User: The target is a bacterial methylated-DNA--protein-cysteine methyltransferase: MPHFNSELFRQEVINIVSQIPRGRVLTYGQIARLAGHPLHARHVGNALHGLSDEAIPCHRVVNSAGRLAPNWPEQRQLLESEGVLFKPNGNVDLKQAQWEITAFSEP

The starting design is a 72-residue minibinder: SESLRKDLQIAEQSLTDVQYDLQEVKDLIEEYEKSGSEEDKKEVQKAIEEAESEYSHLKVNIEDVKENLAKQ

The two are predicted to dock like this:
Amino acid sequence: MPHFNSELFRQEVINIVSQIPRGRVLTYGQIARLAGHPLHARHVGNALHGLSDEAIPCHRVVNSAGRLAPNWPEQRQLLESEGVLFKPNGNVDLKQAQWEITAFSEP
Amino acid sequence: SESLRKDLQIAEQSLTDVQYDLQEVKDLIEEYEKSGSEEDKKEVQKAIEEAESEYSHLKVNIEDVKENLAKQ
Repeated sequence: MPHFNSELFRQEVINIVSQIPRGRVLTYGQIARLAGHPLHARHVGNALHGLSDEAIPCHRVVNSAGRLAPNWPEQRQLLESEGVLFKPNGNVDLKQAQWEITAFSEP
Repeated sequence: SESLRKDLQIAEQSLTDVQYDLQEVKDLIEEYEKSGSEEDKKEVQKAIEEAESEYSHLKVNIEDVKENLAKQ
């Protein structure tokens, strides 16, 4: 099992999130797998916590059911303004919005 | 239909996430058994909570498949 380095993980999470296109989302589990640490999905939220840089589109990160952060009322409006559709239960329609990644640009 | 197959794919992604979460729980339990520390115990508790949360997401995604099928 590779050794987990929280600083390298945070940097990779930020790199991945910054590349999510407008109108698309990723889940915490997808981000953890893309960062090379599939066992660390619960650490993705911590890695993003406290970021205020609007260039990092944290609003495009949702859970695996498409559910938004409960204490972030602006998140829905941000996603809707980008063309993201929601299901009647209030979750993002992942069929429509989930980013199917074929390539990354390295920083 | 493509829509129904995509809902199933999303549910399968949730299942994979549950499997990874349970593997993390197993690894952290092993570390706690070696150390006995409160820090390691808290990490196990957090990982169990994440696994429970991910299981609830899987249930939601399965319900979406059922609802989509009912609309066909």

Where do they meet?

Model: The binder lays two helices across a site rich in positive charge. Helix 1 runs from the target's Leu94 and Lys95 past Arg33 to Leu39 and Arg42. Helix 2 returns from that same arginine to the target loops carrying Asn63, Ser64, Ala65 and Lys87. None of these binders has been made or assayed, so all structures and outcomes are predictions.

User: With the starting design as the baseline, what does D64W do?

Model: It is predicted to be harmful. The binder's Asp64, on helix 2, forms a salt bridge with the target's Lys87. Tryptophan cannot supply that charge, a plausible cause, although the variant has no reliable pose to inspect. Asp64 stays.

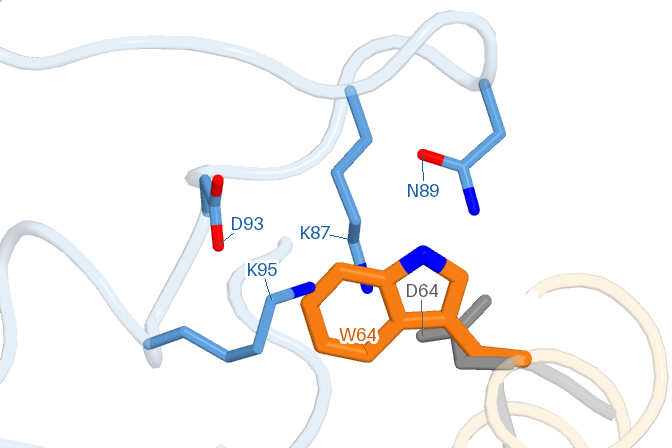
D64W overlaid on the baseline pose near target Lys87 and Asn89, with the old side chain gray, the new one orange and target residues blue. These views use one predicted model apiece and draw its polar contacts as dashes; the text follows the consensus of the predictions, so the two can differ.

User: What about K46E?

Model: The calculation strongly favors it. Lys46, on binder helix 2, only grazes the target's Arg42, whereas glutamate forms a salt bridge with it. Replacing a like charge with an opposite one probably explains the gain. K46E enters the baseline.

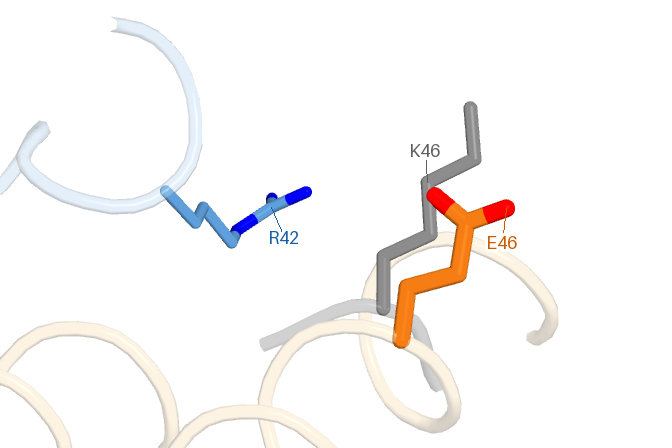
K46E beside the target's Arg42.

User: How does K6Y+Q13N fare?

Model: This design is expected to be a much weaker binder and is dropped. On helix 1, Lys6 rests against the target's Lys95, and Gln13 hydrogen-bonds to the target's Gln98. Tyrosine may fit poorly and asparagine may fall short, but the variant's placement is uncertain and the effects cannot be separated.

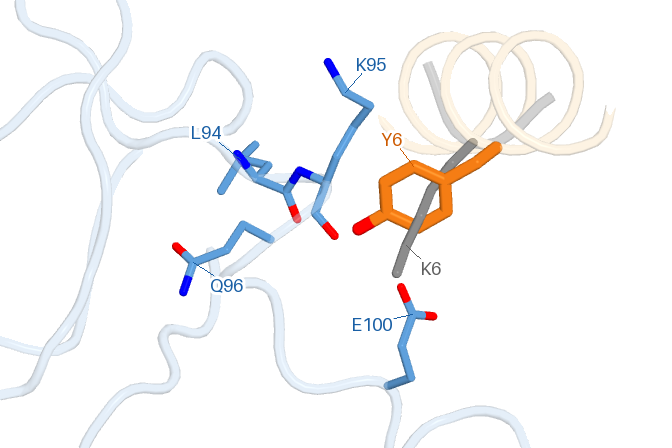
K6Y overlaid on the baseline pose near target Lys95 and Glu100.

User: And K6W alone?

Model: It is strongly disfavored, so Lys6 remains. The flexible lysine lies along the target's Lys95, while the tryptophan variant cannot be placed with confidence. Together with the tyrosine design, this suggests that a bulky ring is unsuitable here.

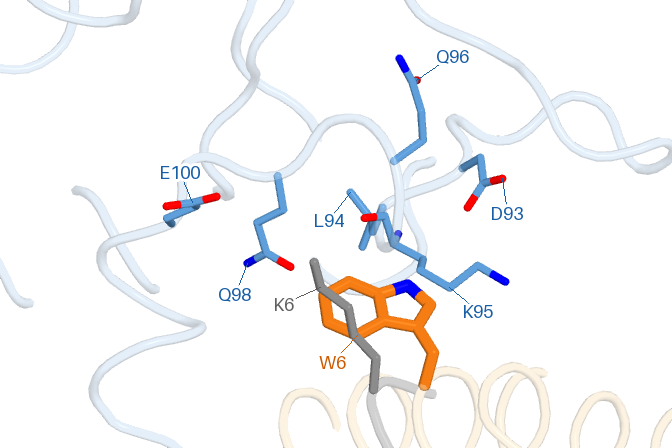
K6W among the target's Leu94, Lys95, Gln98 and Glu100.

User: What happens with E54L?

Model: A weaker binder is expected. Glu54, on helix 2, hydrogen-bonds to the target's Ser64, which the nonpolar leucine hardly reaches. Elsewhere, binder Lys6 gains a salt bridge with target Glu100 and binder Thr16 meets target Arg33, apparently without making up the loss. Glu54 is kept.

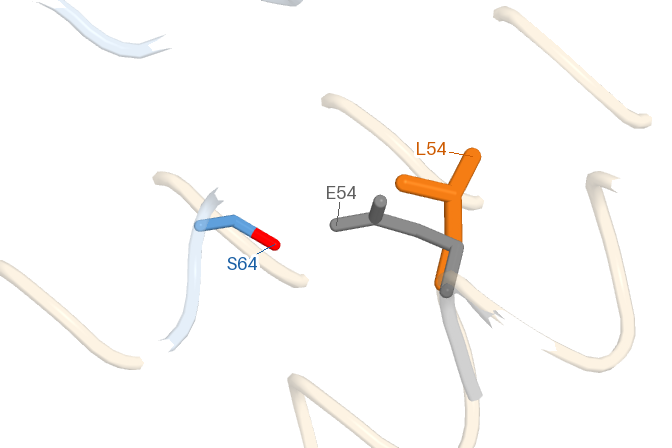
E54L next to the target's Ser64.

User: What is the prediction for S14H+H57Q?

Model: The pair is predicted to be very harmful and is set aside. Ser14, on helix 1, just brushes the target's Ser64. His57, on helix 2, sits against the target's Asn63, Ser64 and Ala65, hydrogen-bonding to the asparagine and serine. Either mutation could disturb the fit to this loop, and no dependable pose distinguishes them.

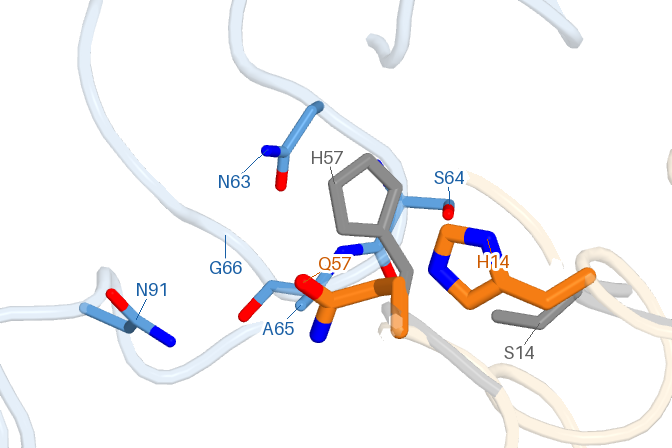
S14H+H57Q overlaid on the baseline pose by target Asn63, Ser64 and Ala65.

User: How about I10Q+Q23H?

Model: The calculation heavily disfavors it, leaving the baseline unchanged. On binder helix 1, Ile10 nestles against target Leu94 and Lys95, and Gln23 against target Leu39. A polar glutamine at position 10 may spoil a hydrophobic contact, but the new geometry is unresolved and His23 could also be responsible.

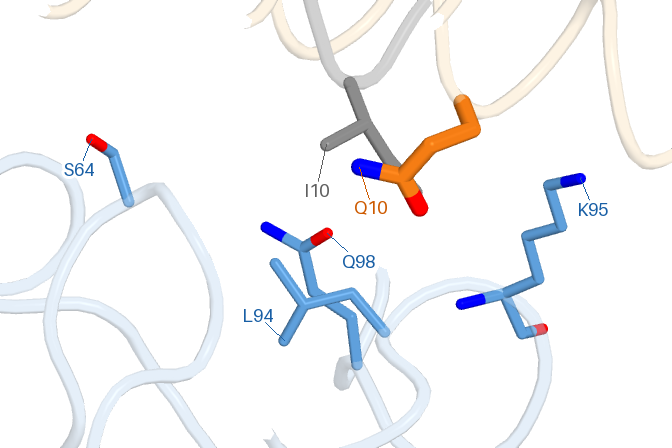
I10Q with the target's Leu94, Lys95 and Gln98.

User: And I10H+H57R?

Model: Much weaker binding is predicted, so neither is adopted. The binder gives up both the isoleucine against target Leu94 and the histidine bonded to target Asn63 and Ser64. Arginine also adds positive charge facing a basic site. These are only possible causes, since the model finds no convincing arrangement.

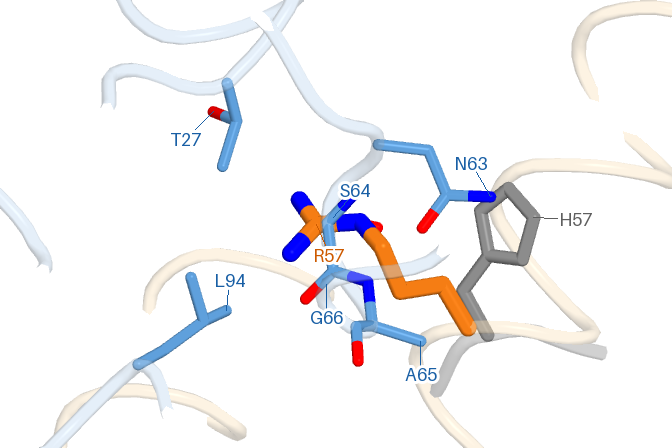
H57R overlaid on the baseline pose near target Asn63, Ser64 and Ala65.

User: What does E24H do?

Model: It is predicted to be very harmful. Glu24, on helix 1, touches the target's Leu39 and forms a salt bridge with its Arg42. The histidine's contacts are uncertain, but a mostly neutral ring would presumably lose that attraction. Glu24 stays.

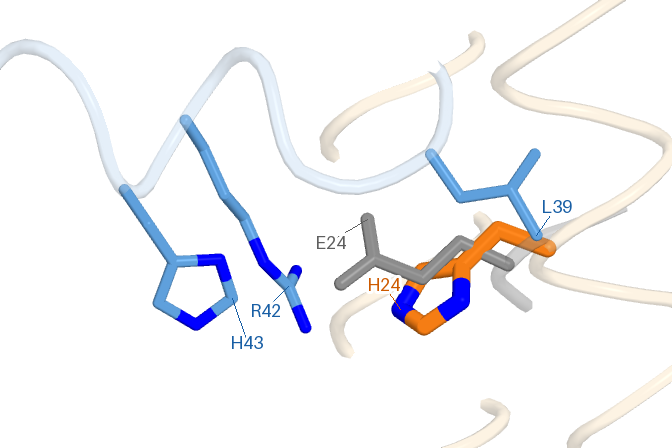
E24H near the target's Leu39, Arg42 and His43.

User: And E50F?

Model: This design is expected to be a much stronger binder. Glu50, on helix 2, lies against the target's Arg42 without forming a salt bridge. Phenylalanine covers both Ala41 and Arg42 of the target, and its broad ring probably suits their aliphatic surfaces. Binder Ala47 also comes against target Arg42, while binder Glu24 leaves target Leu39. E50F joins K46E in the baseline.

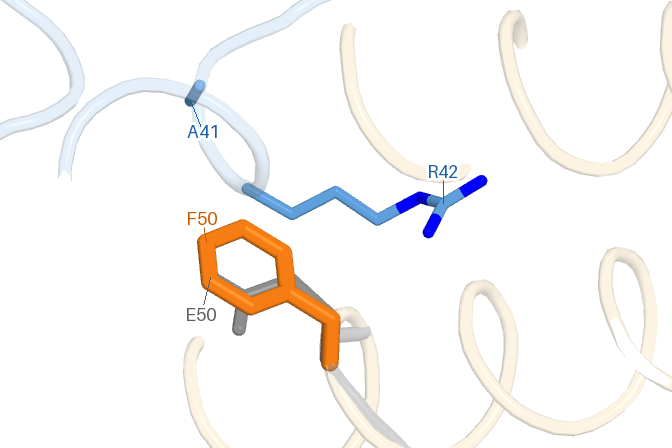
E50F beside the target's Ala41 and Arg42.

User: How does E43Q+A47Q compare?

Model: It is disfavored by the calculation and is not kept. On helix 2, Glu43's salt bridge and Ala47's packing both become hydrogen bonds to the target's Arg42. Binder Glu24 also loses its packing and salt bridge with that arginine, though it regains target Leu39. Neutral amides seem a poor substitute for charge pairing here.

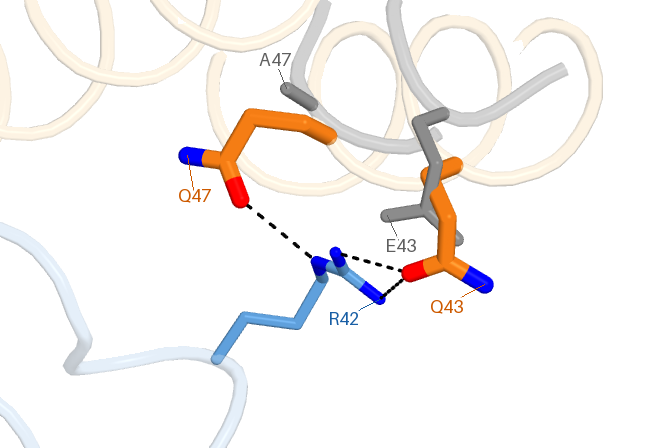
E43Q+A47Q around the target's Arg42.

User: What about D17E+F50L?

Model: A far weaker binder is expected, so the baseline holds. On helix 1, Glu17 preserves Asp17's salt bridge with target Arg33 and adds contact with target Gly29. The binder's Leu50 still meets target Arg42 but misses Ala41. Binder Ala47 also parts from that arginine, while binder Glu24 regains target Leu39. Losing the ring is a plausible cause, though neither mutation is isolated.

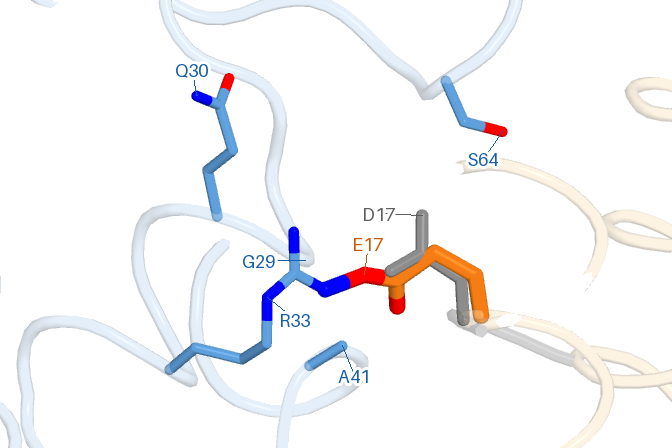
D17E near the target's Gly29 and Arg33.

User: What comes of S14D?

Model: The calculation strongly disfavors it, and Ser14 remains. This binder serine makes only glancing contact with the target's Ser64, and the aspartate variant has no trustworthy pose. The contacts do not explain so large an effect, although partly burying a charge could.

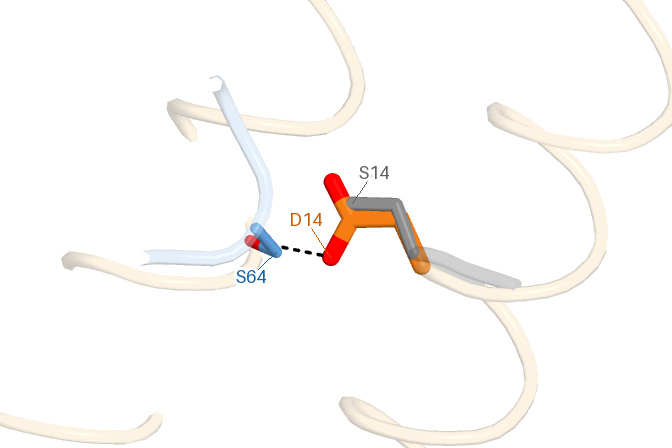
S14D beside the target's Ser64.

User: And S14A?

Model: It is predicted to be harmless, with no clear gain, so the baseline keeps serine. Alanine likewise skims the target's Ser64, and binder Glu24 regains contact with target Leu39. Alongside the histidine and aspartate designs, this suggests that position 14 suits a small, uncharged residue.

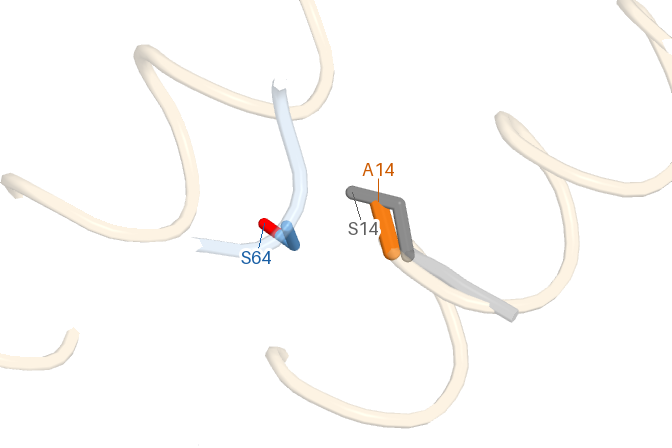
S14A beside the target's Ser64.

User: How does Y20L+H57A fare?

Model: The pair is predicted to be helpful. On helix 1, Tyr20 spans the target's Arg33, Pro38 and Leu39, while leucine meets only Leu39. The binder's Ala57 gives up the histidine's hydrogen bonds and touches only target Ala65. New hydrogen bonds link binder Ser3 to target Lys95 and binder Ser14 to target Ser64. Smaller side chains may let the helices settle better, which glutamine or arginine at 57 might not allow. Neither mutation can be credited alone, and both enter the baseline.

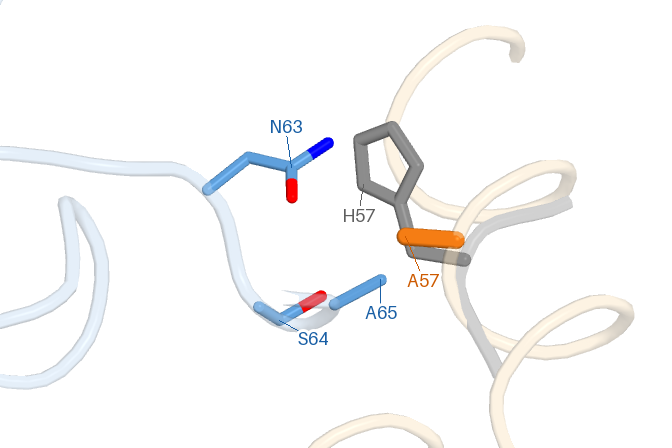
H57A by the target's Asn63, Ser64 and Ala65.

User: What does I10R+A47G do?

Model: Weaker binding is expected, and the pair is dropped. The binder's Arg10 retains Ile10's contact with target Leu94 but loses Lys95, which binder Lys6 and Asp7 also stop packing against. Gly47 scarcely reaches target Arg42, where alanine's methyl group rests, and glycine tends to destabilize helices. These losses probably outweigh a new contact between binder Ala57 and target Ser64.

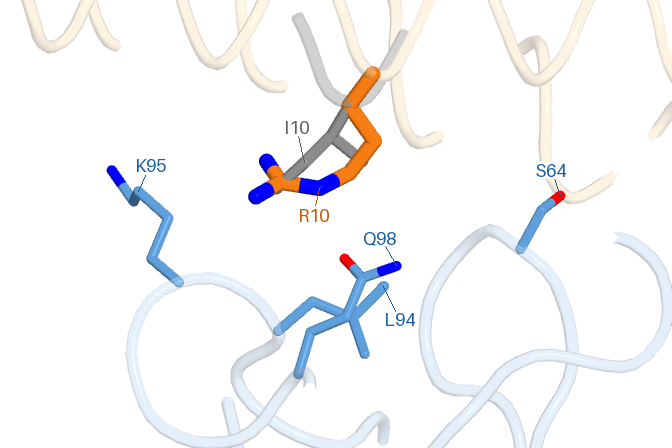
I10R with the target's Leu94, Lys95 and Gln98.

User: And D7S?

Model: The calculation is essentially indifferent, so Asp7 stays. This helix 1 aspartate lies against the target's Lys95 and forms a salt bridge with it, whereas serine makes almost no contact. The contacts do not explain the tie, though an exposed salt bridge can contribute little.

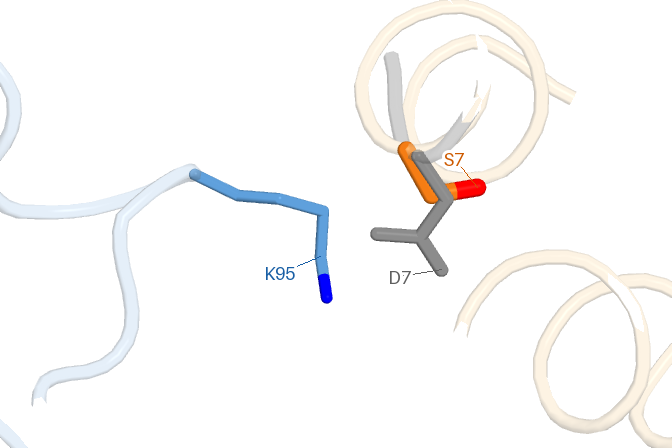
D7S next to the target's Lys95.

User: Which design is best overall?

Model: K46E+E50F+Y20L+H57A, which has a confidently modelled interface and is expected to be a much stronger binder than the start: SESLRKDLQIAEQSLTDVQLDLQEVKDLIEEYEKSGSEEDKKEVQEAIEFAESEYSALKVNIEDVKENLAKQ

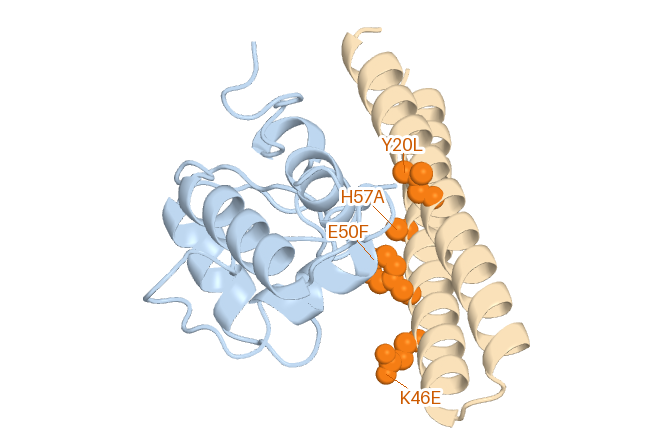
The final complex, with the target pale blue, the binder pale orange and side chains that differ from the start as orange spheres.

User: What does this target want from a binder?

Model: The predictions most clearly favor surrounding the target's Arg42 with both charge and packing: glutamates at binder positions 24, 43 and 46, an aromatic ring at 50 that also reaches target Ala41, and probably alanine at 47.

Near the target's Leu94 and Lys95, they favor a flexible lysine at binder position 6 and, on evidence from paired mutations, hydrophobic isoleucine at 10. The target's Ser64 loop appears to suit a hydrogen-bonding glutamate at 54 and a small neutral residue at 14. Alanine at 57 is favored together with leucine at 20. Binder Asp64 is worth keeping opposite target Lys87. Binder Asp17 pairs with target Arg33, though its contribution is not isolated, while the salt bridge from position 7 seems dispensable.

The predictions argue against bulky rings at 6 or 64, aspartate at 14, leucine at 54, and neutral or positive replacements for the glutamates that form salt bridges with the target's Arg42.